# Reading a Mixed Aromatic and Charged Surface: A Minibinder Against a Toxin-Binding Domain

A target surface that mixes exposed aromatic rings with charged side chains poses an awkward problem. The rings call for nonpolar partners, the charges call for opposite charges or hydrogen bonds, and the two kinds of residue lie so close together that one binder side chain often touches both. Each substitution below is a small test of which demand matters more at one position.

The target is the antitoxin Xre/MbcA/ParS-like toxin-binding domain-containing protein from Alphaproteobacteria. The binder is a minibinder of 89 residues. Every structure and every outcome here is computed by a prediction model; no assay has measured any of them.

Target sequence: MTLGRVLRDPPSPCGRQWASPPRSSQQWKRRSEVYELAFDLLGGARPAAHFLGAHDAAFPGTLLSVAMGSAHGQLMVSKLVRRLASQSI

Starting binder sequence: SEEAEKLIKKLSKKVKKIFNKLKKEGKLDPDNFARELKKLRKKERKKLNEPLQNVLRSLVIFLIEKMATEGIKDIDEALKEFEKEFLAQ

Predicted complex (target, then binder):
Amino acid sequence: MTLGRVLRDPPSPCGRQWASPPRSSQQWKRRSEVYELAFDLLGGARPAAHFLGAHDAAFPGTLLSVAMGSAHGQLMVSKLVRRLASQSI
Amino acid sequence: SEEAEKLIKKLSKKVKKIFNKLKKEGKLDPDNFARELKKLRKKERKKLNEPLQNVLRSLVIFLIEKMATEGIKDIDEALKEFEKEFLAQ
């Protein structure tokens, strides 16, 4: 079974444009940490980008923008990617 | 800060060498690029205090994300984009 995110493509897959540029060192840190976590748990750069570019009805904007914007957002998106990774096998 | 700018310039030279080597070998894809950048990060972080380790992580993850989402045709432009966005904070 293919587990790609083909069911829903981000409106703009140009990574940096789907979220505002980081405006502080904390936003750079949160963006970097969540992408690295998704990279590690989902098995590569492209699965991480597809996950983080997704829009979840429970959150405003993309998951990347939510995680970058606050420590709480980072925690919630991190929980989501861990749950996704645990469900895939 | 002056230390961050110096580090970005030093790392940019190393990243450019990695990018051009992979391109010459016909191996430039998101996963190979990510692997080489993670190796570079592992080597370089040993020499750096925590603020500079954050610069290194931010640069590496920015490039990995950019390659996976939009690709990188001009590595010099990608590196200048990072420097501009990172130093504007």

In the starting model, binder helices 2, 3 and 4 face the target. Phe62, Phe82 and Phe86 of the binder gather around target Trp28, while binder Ala34, Lys38 and Ile64 meet target Phe39. Charge pairs surround these contacts: binder Glu65 with target Arg31, binder Arg41 with target Glu36, binder Lys38 with target Asp40, and binder Glu85 with target Arg16. Each round changes the incumbent, the best design so far, which at first is this starting design.

## Round 1: Ile61Thr

Ile61 sits on binder helix 3, and threonine replaces it. The modelled interface improves, and Ile61Thr becomes part of the incumbent. Both side chains pack against target Ser32 and Tyr35, so the direct contacts hardly change. Nearby, binder Asn54 gains a hydrogen bond to the backbone of target Ser25, and binder Arg57 gains one to Ser32. Threonine's hydroxyl probably suits a spot bordered by two hydroxyl-bearing residues better than a purely nonpolar side chain does.

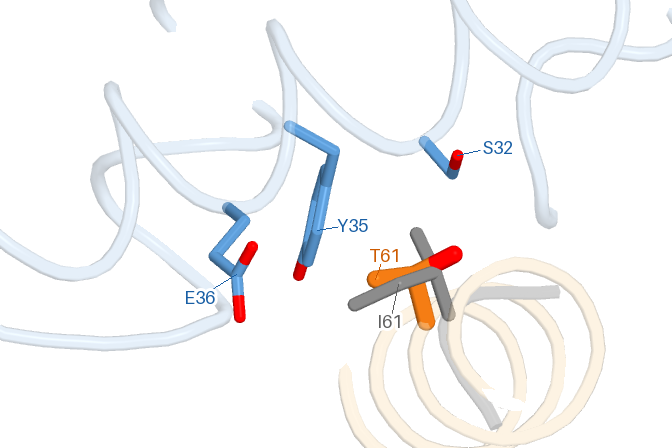
Ile61Thr beside target Ser32, Tyr35 and Glu36, with the old side chain in gray, the new one in orange and the target's residues in blue. Each close-up shows one of several predicted models, with close polar atoms joined by dashes; a bond that most other predictions lack is treated as absent in the text.

## Round 2: Glu65Trp

Tryptophan replaces Glu65, also on binder helix 3. The predicted effect is negative, and the incumbent stays as it was. Glutamate forms a salt bridge with target Arg31 and packs against Tyr35. Tryptophan gives up the salt bridge but touches more of the target: Trp18, Arg31, Tyr35 and Leu64. More contact does not mean a better prediction here, and the contact list alone does not say why. The sheer bulk of the new side chain may be a poor fit.

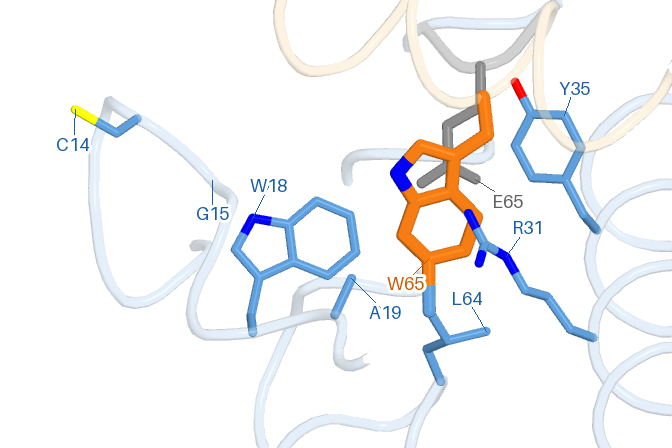
Glu65Trp among target residues including Trp18, Arg31, Tyr35 and Leu64.

## Round 3: Gln89Leu

Gln89 is the binder's last residue, in a loop, and leucine takes its place. The variant underperforms the incumbent in silico and is set aside. Glutamine packs against target Ser24 and Ser25 and its side chain hydrogen-bonds to the backbone of Ser25. Leucine instead meets Arg23, Ser24 and Trp28, and cannot make that hydrogen bond. Binder Asn54 also loses its contacts with Ser25 and Lys29. A polar side chain probably suits this serine-rich edge better.

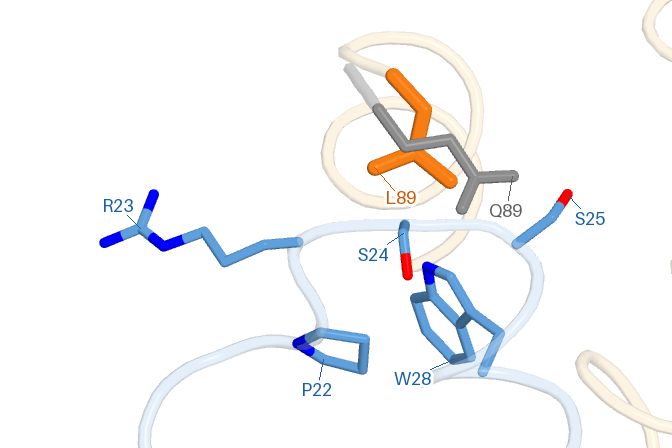
Gln89Leu near target Arg23, Ser24, Ser25 and Trp28.

## Round 4: Phe86Ile

On binder helix 4, Phe86 packs against target Trp28; isoleucine replaces it. The modelled interface deteriorates sharply, so phenylalanine is kept. The model does not settle on a reliable placement for the isoleucine, which means its contacts cannot be read. Isoleucine is nonpolar too, so the likely loss is the aromatic ring, a natural partner for tryptophan.

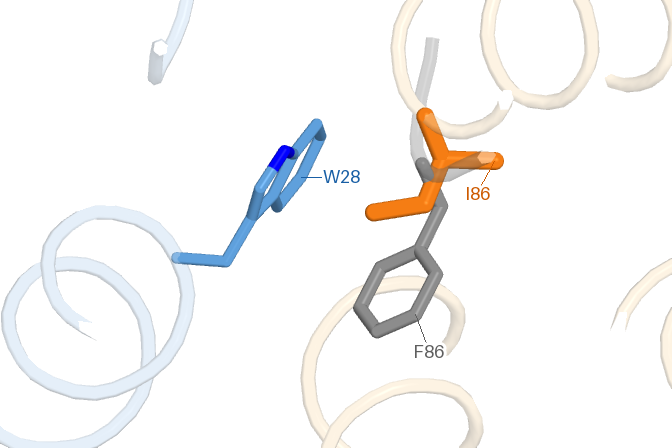
Phe86Ile at target Trp28.

## Round 5: Glu70Pro

Glu70 lies on binder helix 3 and has no lasting contact with the target. Proline replaces it. Predicted affinity falls, and the incumbent is unchanged. Proline makes no lasting contact either, but the effects show up elsewhere: binder Asn54 loses its contacts with target Ser25 and Lys29, and binder Thr61 no longer packs against Tyr35. Proline tends to disturb helices, so the harm probably comes through the binder's own shape.

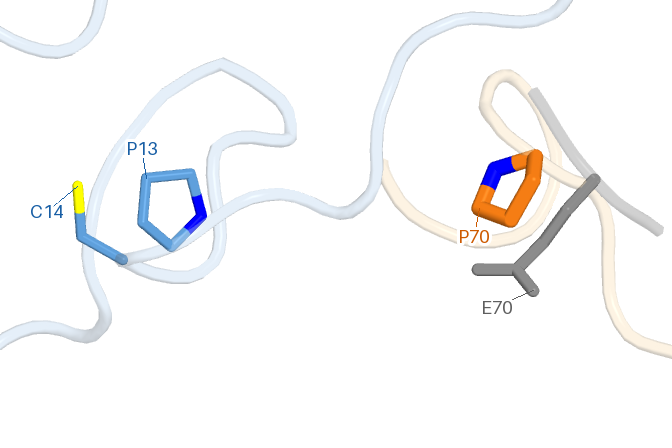
Glu70Pro with the nearby target residues Pro13 and Cys14.

## Round 6: Glu70Ser/Phe82Tyr

Two substitutions arrive together: serine for Glu70 on helix 3, and tyrosine for Phe82 on helix 4. The pair is far worse than the incumbent in silico and is not carried forward. Glu70 has no lasting target contact to lose, whereas Phe82 packs against target Trp28. Neither new side chain is placed with confidence. Suspicion may fall on the residue that touches the target, but the round does not separate the two changes.

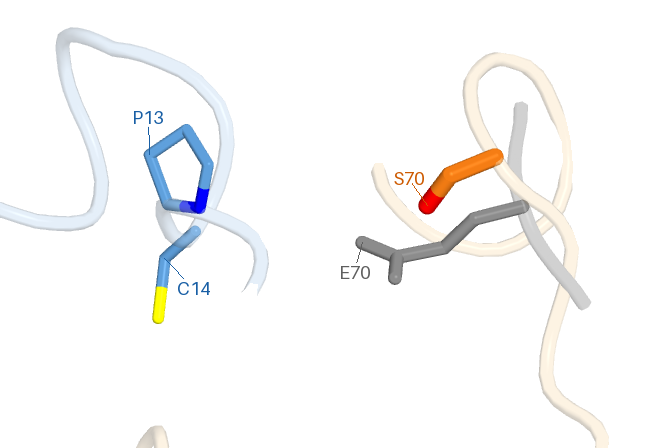
The Glu70Ser half of the pair, with target Pro13 and Cys14.

## Round 7: Phe86Ala

Phe86 changes again, this time to alanine. The predicted effect is strongly negative, and phenylalanine stays. Alanine keeps only a small stub of the side chain that packs against target Trp28, and the model has no trustworthy pose for it. Together with the isoleucine result, this suggests that position 86 needs a large aromatic side chain, and not merely a nonpolar one.

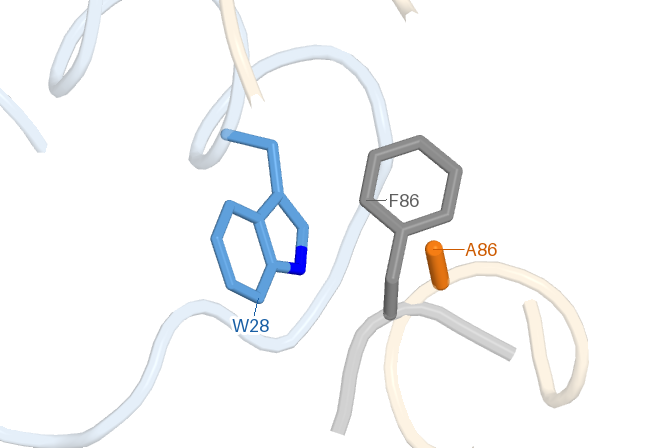
Phe86Ala at target Trp28.

## Round 8: Asn54Lys

Asn54, on binder helix 3, packs against target Lys29 and hydrogen-bonds through its side chain to the backbone of Ser25. Lysine replaces it. Predicted affinity drops steeply, and asparagine remains in the incumbent. The placement of the new lysine is too uncertain to interpret. One plausible cause is charge: the substitution brings a second positive side chain close to Lys29.

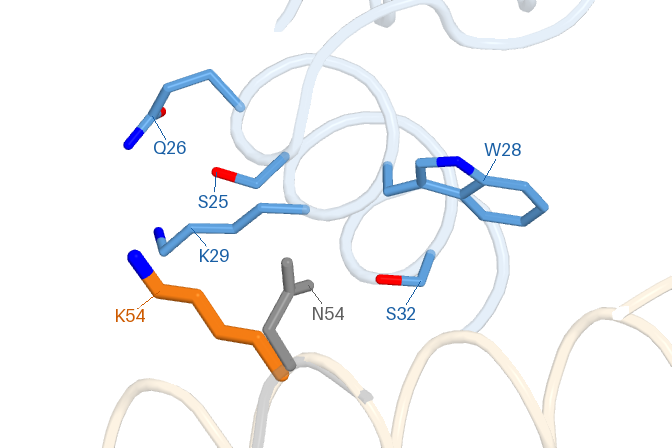
Asn54Lys, laid onto the earlier design's pose, near target Ser25, Trp28, Lys29 and Ser32.

## Round 9: Glu65Gly

At position 65, glycine now replaces glutamate. The variant falls far behind the incumbent in silico and is dropped. The salt bridge with target Arg31 disappears, and glycine, with no side chain to offer, has only marginal contact with Trp18 and Tyr35. Binder Lys38 loses its salt bridge with Asp40, and binder Asn54 its contacts with Ser25 and Lys29. New contacts made by Arg57 and Thr69 do not make up the difference. An empty position here probably leaves too much of the target uncovered.

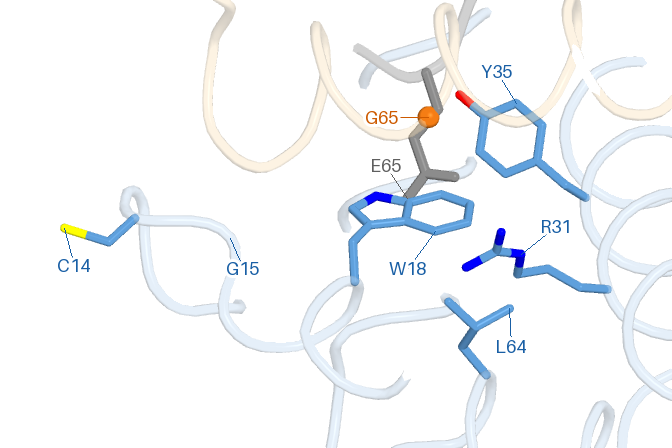
Glu65Gly among target residues including Trp18, Arg31, Tyr35 and Leu64.

## Round 10: Ile64Thr

Ile64 sits on binder helix 3 against target Tyr35 and Phe39, and threonine replaces it. The modelled interface becomes much worse, and isoleucine stays. Threonine touches the same two residues, and binder Asp31 even gains a hydrogen bond to the backbone of Ala45, while Arg57 loses its hydrogen bond to Ser32. The same swap helped at position 61, but there one neighbor is a serine. Beside two aromatic rings, the less polar isoleucine is probably the better partner.

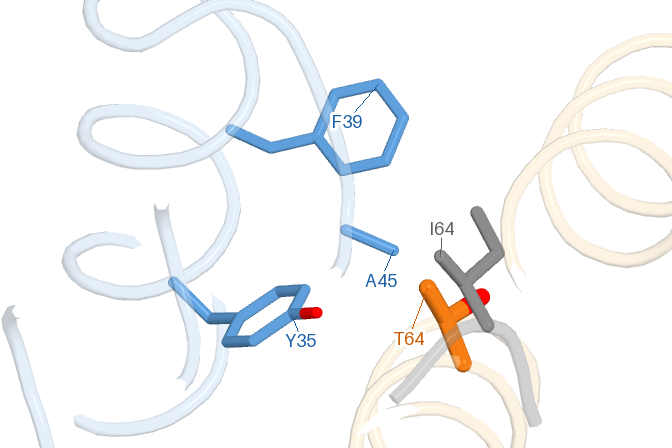
Ile64Thr beside target Tyr35, Phe39 and Ala45.

## Round 11: Asn54Tyr

Tyrosine replaces Asn54. The prediction is far poorer than for the incumbent, which keeps its asparagine. As with lysine, the model offers no dependable position for the new side chain, so the contacts cannot explain the result. Tyrosine is much larger than asparagine, and crowding is a possible reason.

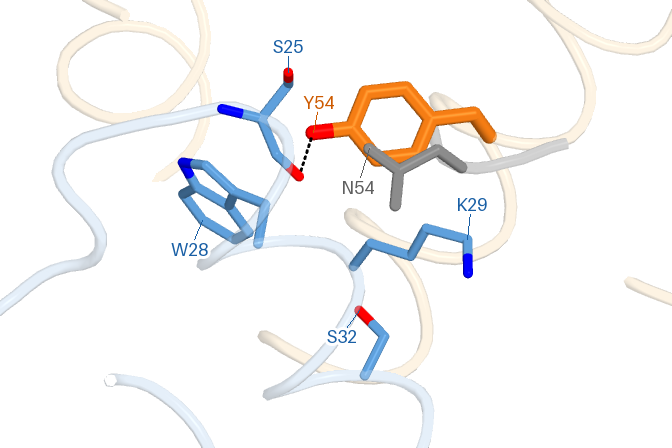
Asn54Tyr near target Ser25, Trp28, Lys29 and Ser32.

## Round 12: Arg45Val/Asn54Leu

This round joins valine for Arg45, on binder helix 2, with leucine for Asn54. The pair outperforms the incumbent in silico, and both substitutions are carried forward. Position 45 has no lasting target contact before or after. At position 54, leucine gives up asparagine's hydrogen bond to the backbone of Ser25 but packs against Ser25, Trp28 and Lys29. Binder Arg57 now forms salt bridges with target Glu33 and Glu36. Leucine's nonpolar contact with Trp28 may well contribute, though the round does not show how much each substitution adds.

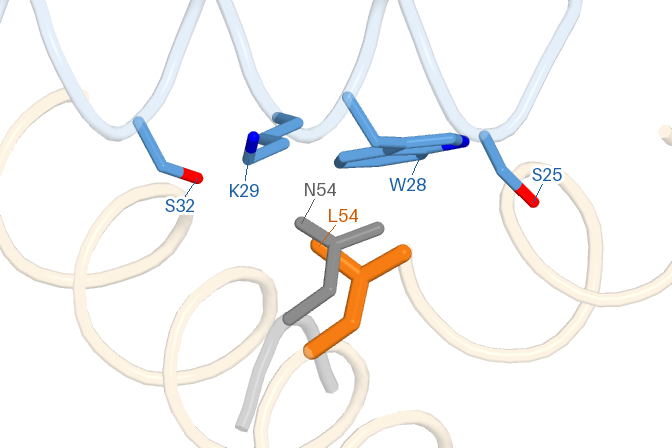
The Asn54Leu half of the pair, near target Ser25, Trp28, Lys29 and Ser32.

## Round 13: Glu65Met

Methionine replaces Glu65 in the new incumbent. Predicted affinity rises, and Glu65Met is carried forward. The salt bridge with target Arg31 is lost, as is the one between binder Lys38 and Asp40. In exchange, methionine packs against Trp18, Arg31, Tyr35 and Leu64, the same four residues that tryptophan reached with the opposite result. The contact list therefore cannot separate the two, and the incumbent has also changed between those rounds. Methionine's smaller size is one possible reason for the difference.

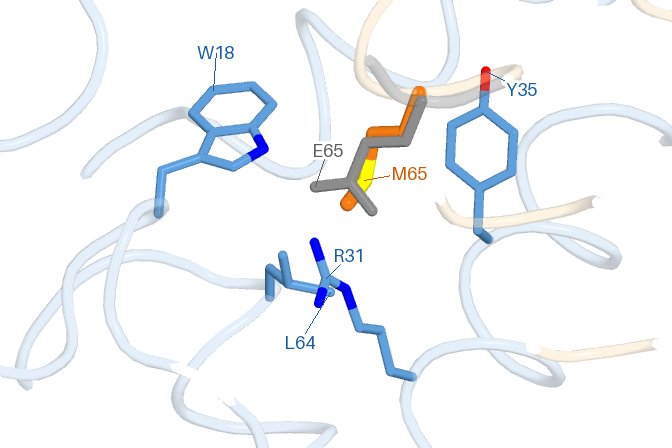
Glu65Met beside target Trp18, Arg31, Tyr35 and Leu64.

## Round 14: Met65Ile

Isoleucine replaces the new Met65. The prediction barely moves, and the incumbent keeps its methionine. Isoleucine still packs against target Trp18, Arg31 and Tyr35 but no longer reaches Leu64, while binder Thr69 picks up a contact with Cys14. Both side chains are nonpolar and of middling size, which probably explains why they are nearly interchangeable.

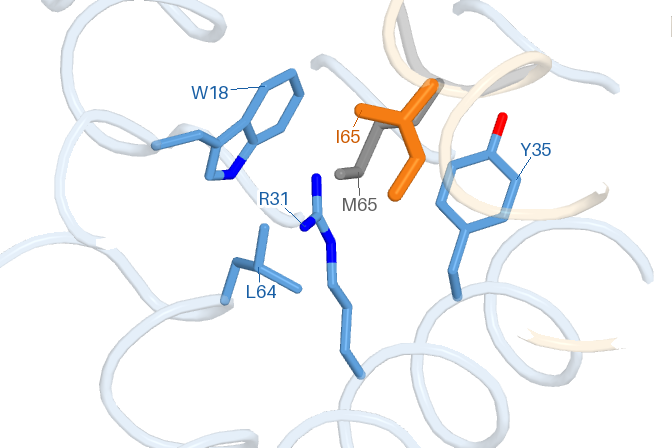
Met65Ile beside target Trp18, Arg31, Tyr35 and Leu64.

## Round 15: Arg41Asn/Leu54Arg

Asparagine replaces Arg41 on binder helix 2, and arginine replaces Leu54 on helix 3. Together they are far worse in silico, and neither is kept. Arg41's salt bridge with target Glu36 is lost, and so is Leu54's packing against Ser25, Trp28 and Lys29; neither replacement makes a lasting contact. Binder Asp31 and Glu85 lose contacts as well. A positive charge near Lys29 is a likely problem, but the joint test cannot assign the blame.

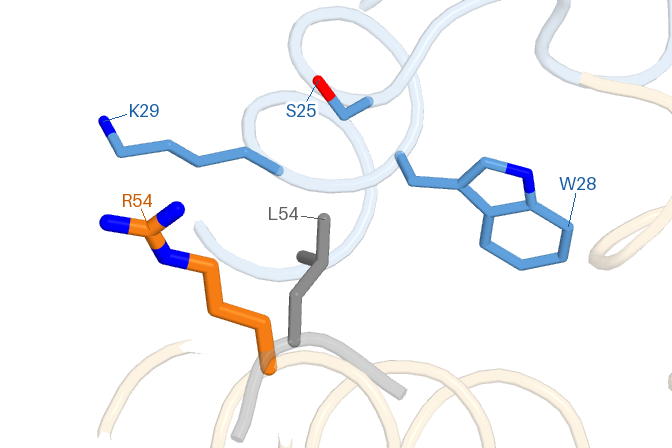
The Leu54Arg half of the pair, near target Ser25, Trp28 and Lys29.

## Round 16: Arg41Tyr

Tyrosine alone replaces Arg41. The modelled interface is essentially unchanged, and the incumbent stands. The salt bridge with target Glu36 disappears and tyrosine makes no lasting contact of its own. Meanwhile, binder Thr61 shifts from Tyr35 towards Glu36 and hydrogen-bonds to Ser32. The salt bridge from Arg41 therefore seems to add little to the prediction, perhaps because Arg57 also pairs with Glu36.

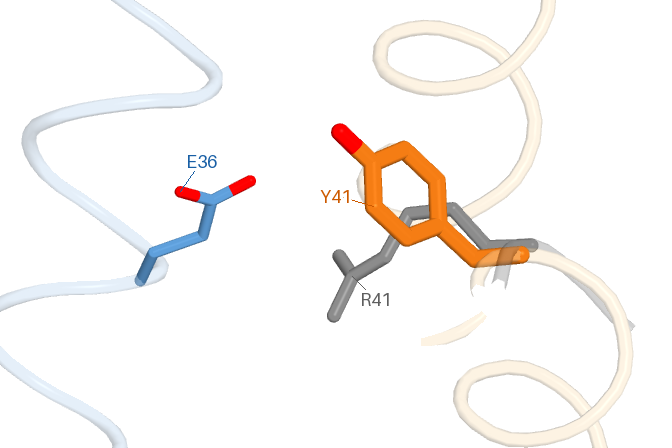
Arg41Tyr near target Glu36.

## Round 17: Leu54Ala/Glu85Lys

Alanine replaces Leu54, and lysine replaces Glu85 on binder helix 4. The predicted effect is strongly negative, and the incumbent is retained. Before the change, Leu54 packs against target Ser25, Trp28 and Lys29, and Glu85 against Pro21 and Trp28. Neither replacement has a confident placement. One substitution shortens a nonpolar side chain and the other reverses a charge; either could do the damage, and this round cannot tell them apart.

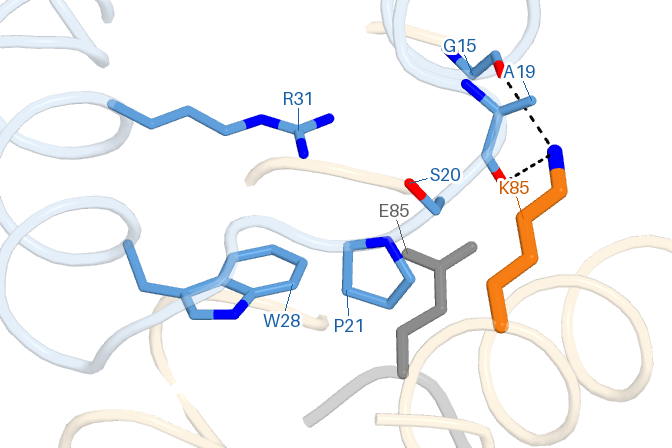
The Glu85Lys half of the pair, near target residues including Pro21, Trp28 and Arg31.

## Round 18: Pro30Val

Pro30, on binder helix 2, packs against target Arg46, and valine replaces it. The outcome is level with the incumbent, which is left unchanged. Valine keeps the contact with Arg46 and adds one with Ala45. Against that, binder Asp31 loses its hydrogen bond to the backbone of Ala45, and binder Arg57 loses its packing against Ser32 and Glu36. These gains and losses may simply offset each other.

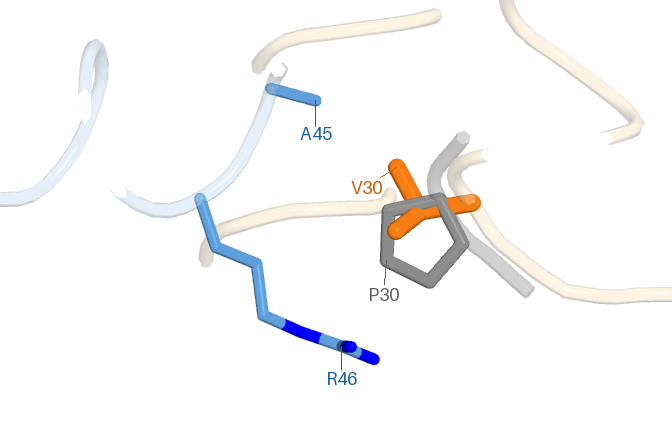
Pro30Val beside target Ala45 and Arg46.

## Round 19: Phe62Tyr

Tyrosine replaces Phe62 on binder helix 3. Predicted affinity stays about where it was, and phenylalanine remains. Both side chains pack against target Trp28, and both are aromatic, which probably accounts for the even result. Binder Thr61 again trades its contact with Tyr35 for contacts with Ser32 and Glu36.

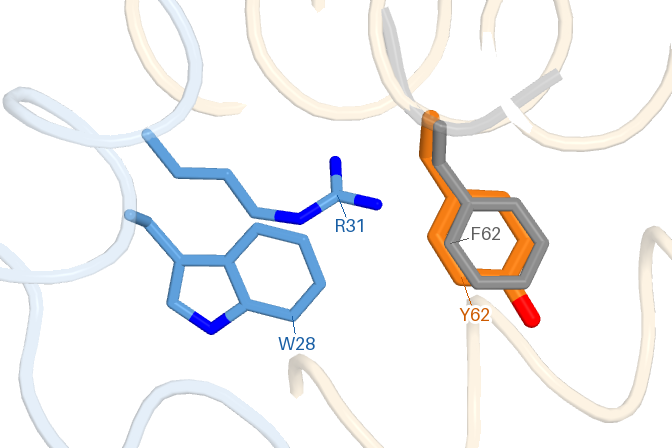
Phe62Tyr near target Trp28 and Arg31.

## The Final Design

The best design overall is the incumbent from the Glu65Met round. It differs from the start by Ile61Thr, Arg45Val, Asn54Leu and Glu65Met, and its predicted result is far better than that of the starting design.

Final binder sequence: SEEAEKLIKKLSKKVKKIFNKLKKEGKLDPDNFARELKKLRKKEVKKLNEPLQLVLRSLVTFLIMKMATEGIKDIDEALKEFEKEFLAQ

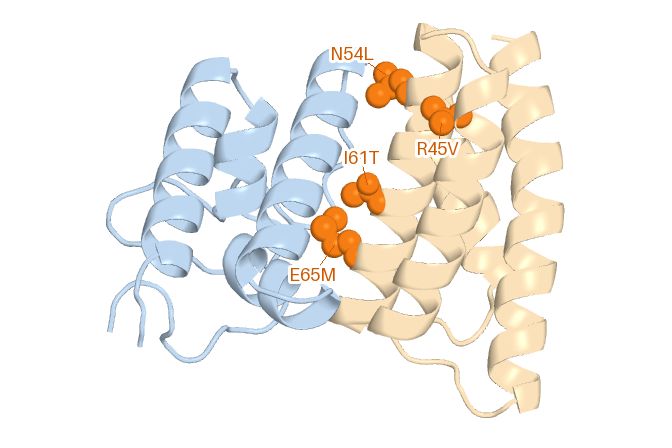
The whole final complex, with the target in pale blue, the binder in pale orange and the side chains that differ from the start as orange spheres.

## What This Target Wants from a Binder

The predictions favor a nonpolar, largely aromatic cluster around target Trp28. Binder position 86 needs phenylalanine more than any replacement tried, since isoleucine and alanine both do badly. Position 62 accepts phenylalanine or tyrosine. Phe82 belongs to the same cluster, but its only test came with a second substitution, so its own importance is unproven.

At position 54, leucine is the side chain to prefer, although it arrived together with Arg45Val. Lysine and tyrosine fail there on their own; arginine and alanine fail only in company. Near Lys29, added positive charge is best avoided.

Position 65 favors a nonpolar side chain of middling size, methionine or isoleucine, over glutamate's salt bridge. Glycine is too little, and tryptophan, tested in an earlier incumbent, did not help. Position 64 wants isoleucine against Tyr35 and Phe39, while position 61, beside Ser32, does better with threonine. Exchanging a nonpolar residue for a polar one thus depends on its neighbors.

At the edges, glutamine at position 89 is favored over leucine. Positions 30 and 41 are more forgiving: valine and tyrosine, respectively, change little. Proline at position 70 is worth avoiding even though that residue has no lasting contact with the target. The broader lesson is to match each side chain to its immediate surroundings, and not to judge a substitution by its number of contacts alone.